Reshaping a helical minibinder against RlpA

The starting design is a 76-residue helical minibinder that lies against a probable endolytic peptidoglycan transglycosylase, RlpA, from an Acidobacteriota bacterium.

Target: MVGIGLVLSATIPTVYAAQQVAGHPSVLDTQIGDATLYAARFEGRKTASGLIFEGDKAMAAHRTYPFGTVVRVTYLRNRRSVTVVIVDRGPYGKNRQEGAIIDLSPVAAKRLGMLRVGQARVKLEVLAWGNGKYLN

Starting binder: MSFFSDALGDDAPEPYKKMIEDIYREYLKSESEEEAKKATIKELKEIKEEAKKHGNFGLYNDLKYYLKKLEKIVLK

Structure prediction before any mutation:
């Protein structure tokens, strides 16, 4: 078995491809739309996932992503990003009709630089699906 | 005491009752009660299809089940 040159047959392209996969998480889904800000009245209320809403945690609402889904949110105007976890459902009604796809906690909105304006055009990138079960 | 929560009774857990009532409350801000009920059903159907597209079949099947009852009450 001197021909165990499998190590010797590894080429630069093979190692490079392995590093590329290992170093870059897959984007599982992408959406573009508007982000809105959670209203202050939601602080301390139970979300649809069972978790208590905390405006100083990177929490978000989405109509259909499973609870526990990890999403990178990018504000298209300034290219800043934040990673949030989907813990709640929404937005609904008029905000939905006007193009809203995600409600962000105040801390997530602050990190994006959208806290003053309260609404921003964003790209969502799913980094990991949640299991969809209640998080409590 | 809310219309949708009463209509669903014990058939739906609180998170779904809250979801549906939140949608209804949003439409009540600008619509009559009767139009808000219809708009709520329409939005639930759209969210059901969004859930299917995003692979959330649990949400899809749950909304499908609740809509069968609610459509009979609101749209007939």
């Amino acid at each position: 078995m001197v021909g165990i040159g499998l190590v010797l047959s590894a080429t630069i392209p093979t190692v490079y491809a392995a590093q590329q996969v290992a170093g870059h998480p897959s984007v599982l889904d992408t959406q573009i739309g508007d982000a809105t800000l959670y209203a202050a009245r939601f602080e301390g209320r139970k979300t649809a996932s069972g978790l208590i809403f905390e405006g100083d945690k990177a929490m978000a609402a989405h109509r259909t992503y499973p609870f526990g889904t990890v999403v990178r949110v990018t504000y298209l105007r300034n290219r800043r990003s934040v990673t949030v976890v989907i813990v709640d459902r929404g937005p609904y009604g008029k905000n939905r009709q006007e193009g809203a796809i995600i409600d962000l906690s105040p801390v997530a909105a602050k990190r994006l630089g959208m806290l003053r304006v309260g609404q921003a055009r964003v790209k969502l990138e799913v980094l990991a699906w949640g299991n969809g079960k209640y998080l409590n | 005491m809310s219309f949708f929560s009463d209509a669903l009774g014990d058939d739906a857990p609180e998170p779904y009752k809250k979801m549906i009532e939140d949608i209804y409350r949003e439409y009540l801000k600008s619509e009559s009660e009767e139009e808000a009920k219809k708009a709520t059903i329409k939005e639930l159907k759209e969210i059901k299809e969004e859930a299917k597209k995003h692979g959330n079949f649990g949400l899809y099947n749950d909304l499908k089940y609740y809509l069968k009852k609610l459509e009979k009450i609101v749209l007939k």

Binder helix 2 runs past the target's Y92 and G93, with P15 against target Y134 and Y27 hydrogen-bonded to target Q97. On helix 3, E43 and E46 form salt bridges with target R96, and E50 with target R63. The binder's A51, H54, N56 and L59 gather around target T64. All structures and binding effects here are computed, not measured.

1. Y27->I with E43->L is predicted to bind far more weakly. In helix 2, isoleucine cannot supply Y27's hydrogen bond to target Q97, and in helix 3, leucine cannot pair with target R96. Either loss could matter, but the mutant has no reliable placement to inspect.

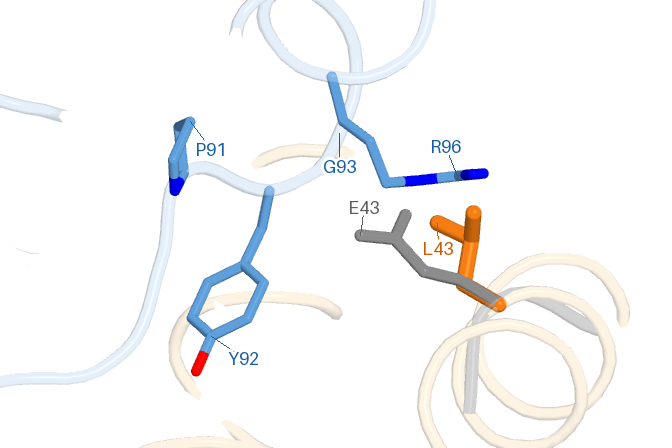
E43->L overlaid on the earlier pose near target Y92, G93 and R96, with the old side chain gray, the new one orange and target residues blue. In every panel, a dashed line is a polar contact in that particular model; the discussion ignores those that don't recur across predictions.

2. Y16->F plus D22->S, both in helix 2, comes out far behind in the prediction. Y16 only grazes target Y134, while D22 rests against target Y92. The substitutions remove a hydroxyl and a negative charge, and with the binding geometry now uncertain, neither can be singled out.

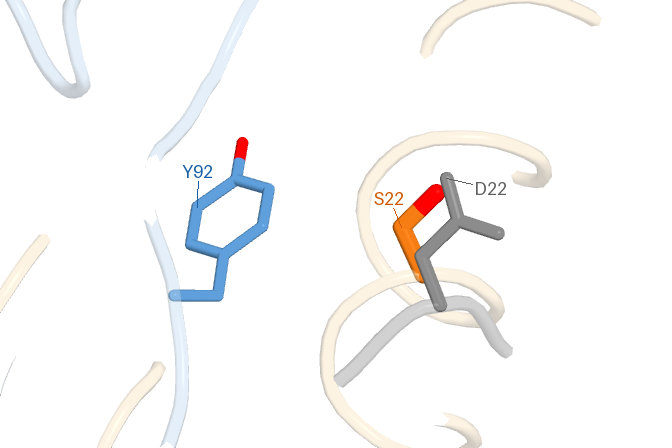
D22->S beside target Y92.

3. P15->H with I23->T is expected to be a stronger binder and becomes the running best. Position 15 in helix 2 trades contact with target Y134 for target A48, and the smaller T23 only brushes target Y92. E26 gains target K94 and H54 gains target W129, while D22 and Y27 lose their firm contacts, including the hydrogen bond to target Q97. The benefit may come from this resettling of the whole face.

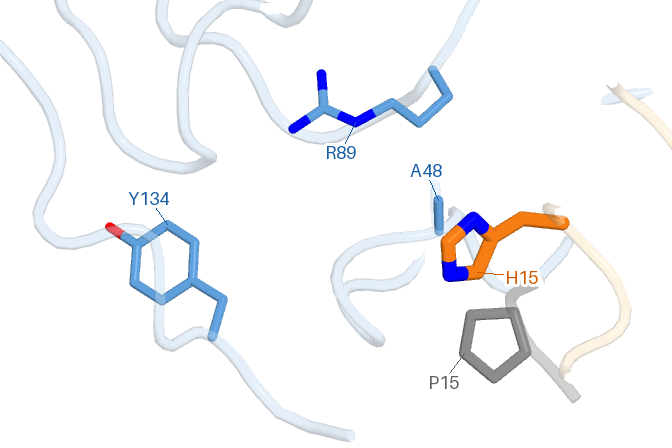
P15->H among target A48, R89 and Y134.

4. K45->E alone is computed to be favorable and is kept. Neither side chain at this helix 3 position holds a contact with the target. A more negative binder might suit a site bearing target R63, R89, K94 and R96, though that is only an inference.

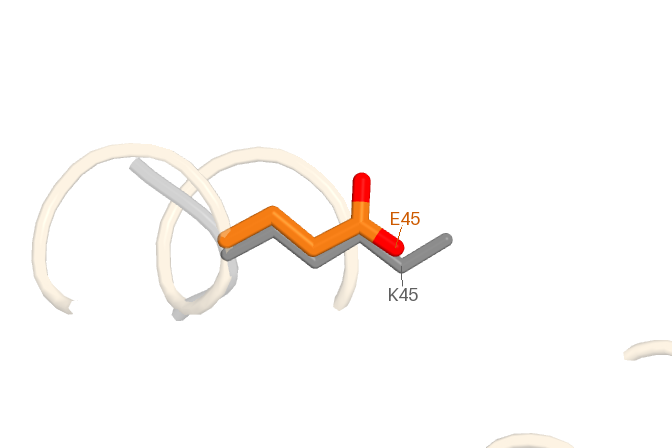
K45->E, with no target residue near enough to draw.

5. D22->T, Y27->E and E46->M together are predicted to bind much more weakly, with no dependable pose. D22 and Y27 are by now marginal contacts, whereas E46 forms a salt bridge with target R96 that methionine cannot. Losing the bulky Y27 ring could also disturb the binder itself, so the cause stays open.

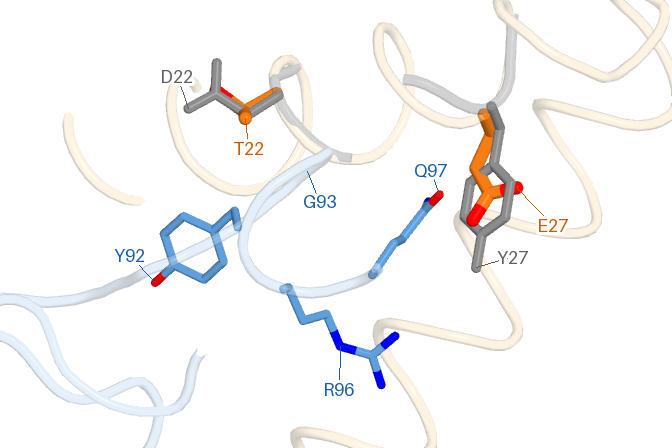
D22->T and Y27->E overlaid on the earlier pose near target Y92, G93, R96 and Q97.

6. M1->E, L59->E, D62->N and K76->P come out well behind in the prediction. Of these, only L59, in helix 4, touches the target, at T64. Its replacement gains a salt bridge with target R89, and I47 settles against target Y92 and R96, but H54 loses target W129. The new charge pair may be poor compensation for nonpolar contact around target T64.

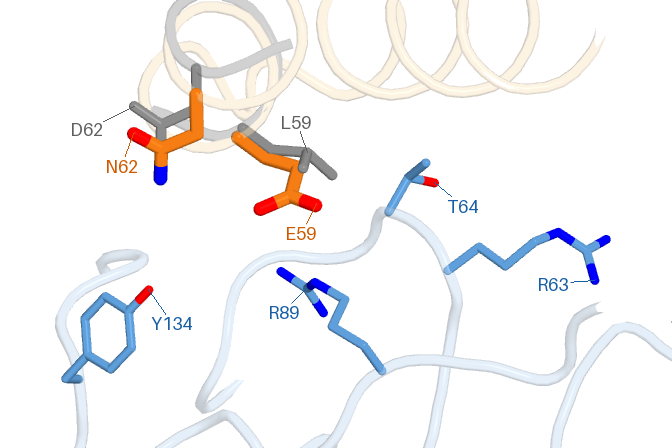
L59->E and D62->N near target R63, T64, R89 and Y134.

7. Combining E50->D, A51->Q and H54->Q in helix 3 is computed to be strongly unfavorable. All three original residues meet target T64, and H54 hydrogen-bonds to it while lying against target Y65 and W129. The mutant cannot be placed with confidence. Shortening E50, enlarging A51 and removing the H54 ring could each spoil a close fit.

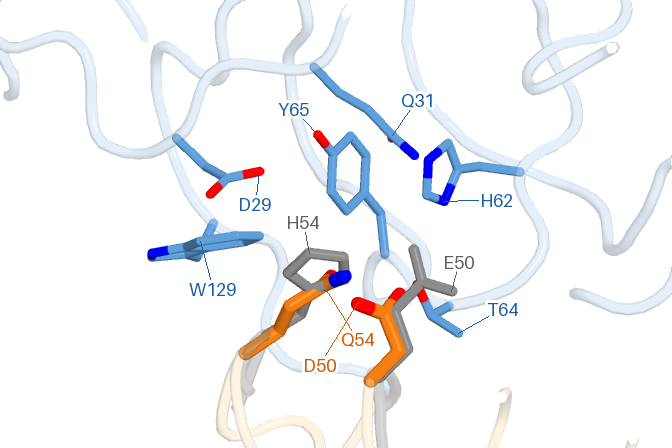
H54->Q and E50->D overlaid on the earlier pose near target H62, T64, Y65 and W129.

8. E43->K with H54->R is expected to be a much weaker binder. Lysine puts a positive charge where E43 pairs with target R96, and long, flexible arginine replaces the compact ring beside target Y65 and W129. Both are plausible costs, though no trustworthy complex emerges to confirm them.

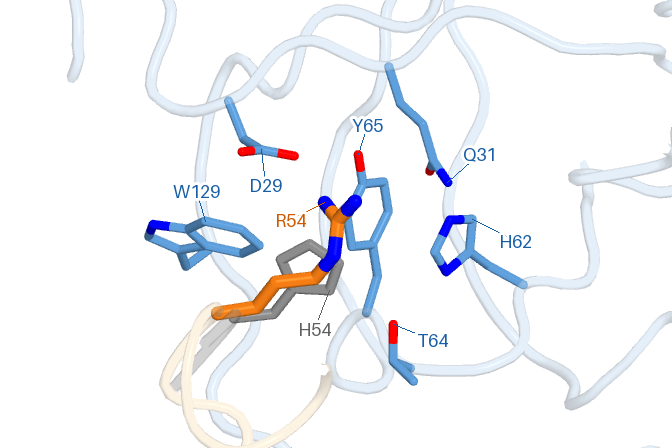
H54->R overlaid on the earlier pose near target T64, Y65 and W129.

9. D22->K, E46->V and E50->A fall far behind in the prediction, and the pose becomes unclear. The binder gives up the E46 salt bridge to target R96 and the side chain with which E50 reaches target T64. Removing three acids and adding a lysine probably suits this arginine-rich surface badly.

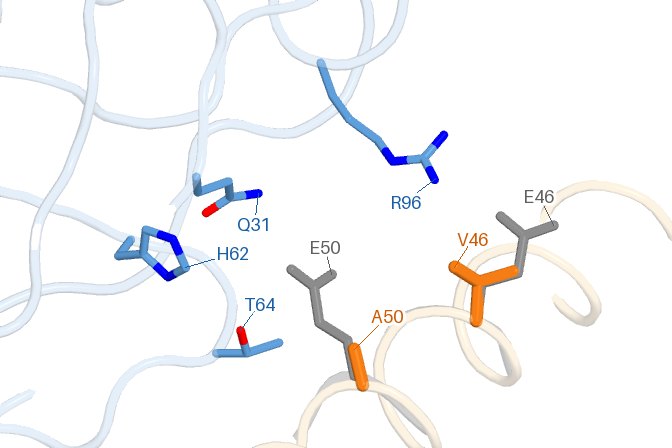
E50->A and E46->V overlaid on the earlier pose near target H62, T64 and R96.

10. With P13->K and M19->F, the design is predicted to bind far more weakly. P13, in the loop before helix 2, skims target Y134, and M19 lies against target Y92. A rigid phenyl ring may fit worse than pliable methionine, or the loop may need its proline. No convincing pose is available to decide.

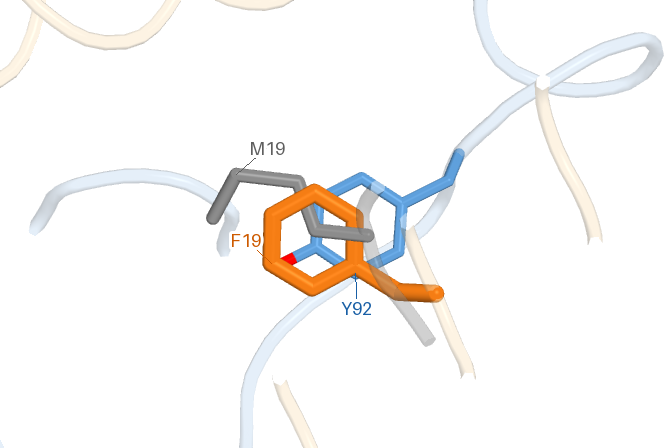
M19->F beside target Y92.

11. R25->E, E31->M and F57->Y come out ahead in the prediction, and all are carried forward. These positions, in helix 2, the following loop and helix 4, make no lasting target contact before or after. H15 gains a hydrogen bond to target Y134, so the effect appears indirect and cannot be assigned to one substitution.

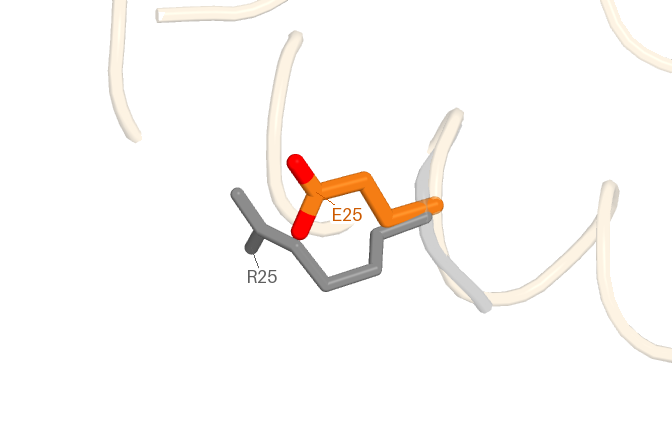
R25->E, with no target residue within drawing range.

12. H15->Y, D22->E, E26->P and I47->D are computed to be highly unfavorable. Some contacts look attractive: Y15 keeps target A48 and the hydrogen bond to target Y134, and D47 forms a salt bridge with target R96. However, P26 loses target K94, and the binder's K18 comes near the like charge of target R45. Proline within helix 2 and an acid replacing isoleucine in helix 3 may also strain the fold.

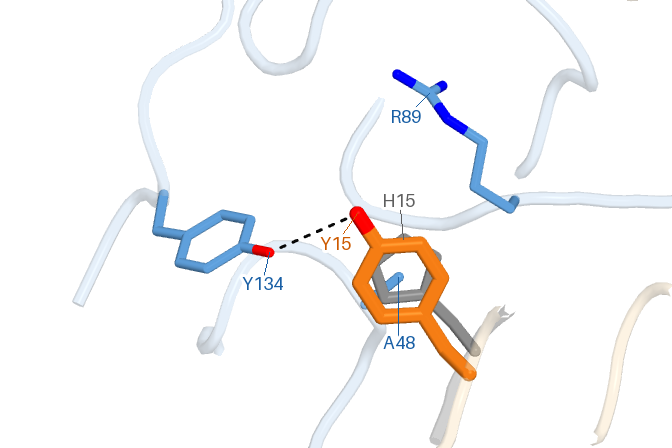
H15->Y among target A48, R89 and Y134.

13. M19->K with H54->N is expected to be a far weaker binder. K19 stays against target Y92 and adds a salt bridge to target D88. N54 retains the hydrogen bond to target T64 but loses target Y65 and W129. The binder shifts, moving H15 toward target K46 and T47 and pulling E26 off target G93 and K94. This suggests that the hydrogen bond is only part of what H54 offers.

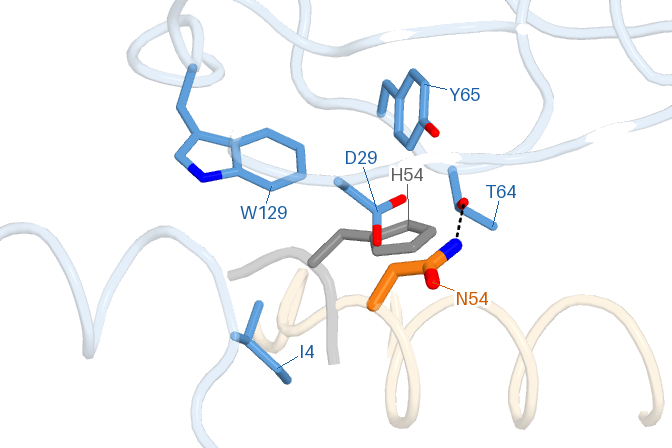
H54->N near target T64, Y65 and W129.

14. S2->G, I20->M, S32->G and E46->Q are predicted to bind more tightly, giving a new running best. Positions 2, 20 and 32 stay clear of the target, and Q46 retains only a glancing contact with target R96. The contacts do not explain the gain, but the E46 salt bridge is evidently dispensable here, which cautions against blaming its loss for mutants 5 and 9.

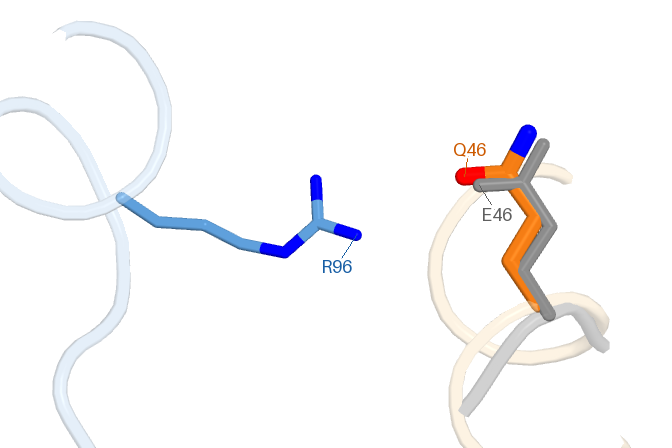
E46->Q beside target R96.

15. Y27->E with E43->T comes out far behind in the prediction, without a settled pose. Y27 sits only loosely by target Q97, but E43 is now the binder's remaining salt-bridge partner for target R96. Short, neutral threonine cannot fill that role, which is a likely contributor.

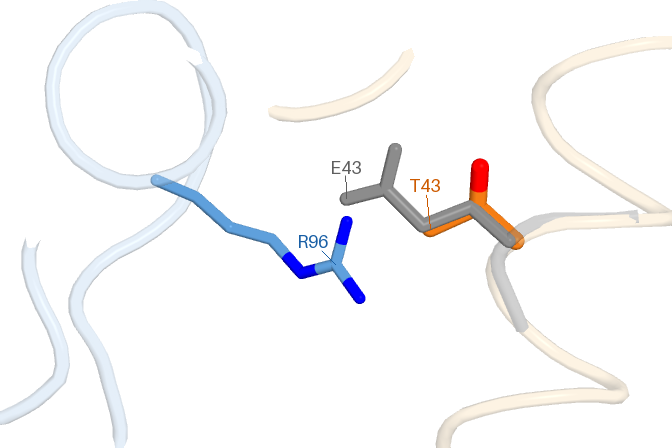
E43->T overlaid on the earlier pose beside target R96.

16. D22->I, E43->P and H54->Y together are computed to be very unfavorable, and no clear binding mode remains. Proline removes the acid facing target R96 and may bend helix 3. Tyrosine keeps a ring at position 54 but may be too large beside target T64, Y65 and W129. Isoleucine also removes the acid near target Y92.

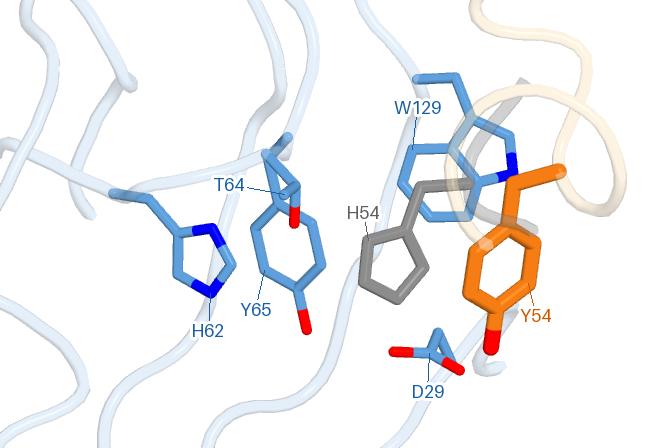
H54->Y overlaid on the earlier pose near target T64, Y65 and W129.

17. D22->E plus E26->R is expected to be a much weaker binder, again with an unresolved placement. The first substitution only lengthens a peripheral acid. The second reverses the charge of a residue lying against target G93, K94 and Q97, so repulsion from target K94 is the more obvious suspect.

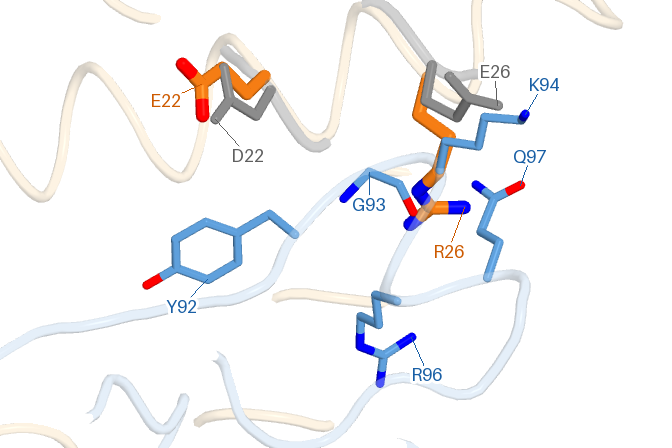
E26->R and D22->E overlaid on the earlier pose near target Y92, G93, K94, R96 and Q97.

The best design overall is mutant 14, which also carries the substitutions of mutants 3, 4 and 11. It comes out far ahead of the start in the prediction, with a confidently modelled interface.

Final binder: MGFFSDALGDDAPEHYKKMMEDTYEEYLKSMGEEEAKKATIKELEQIKEEAKKHGNYGLYNDLKYYLKKLEKIVLK

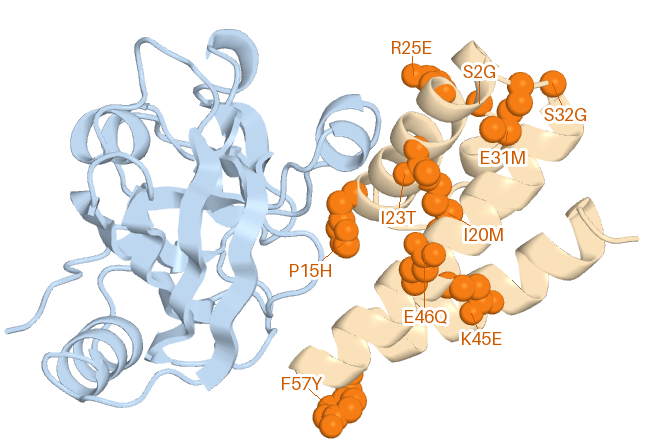
The final complex, with the target pale blue, the binder pale orange and the side chains that differ from the start as orange spheres.

The predictions favor a binder that covers the target's T64 loop and its Y92 to Q97 stretch together. At the first patch, binder H54 offers both a hydrogen bond to target T64 and a ring against target Y65 and W129. It is supported by E50, a small A51, a nonpolar L59, and N56, which bonds to the target T64 backbone. At the second, the favored side chains are an acidic E43 for target R96, E26 beside target K94 and a flexible, nonpolar M19 against target Y92. Binder H15 reaches target A48, and position 46 can be neutral.

The predictions argue against positive charges facing target K94 or R96, prolines in the middle of the contacting helices, and trading close nonpolar contact for a new salt bridge. Every mutant that alters D22, E43 or H54 falls far behind, but each carries other substitutions too, so these preferences are inferred rather than isolated.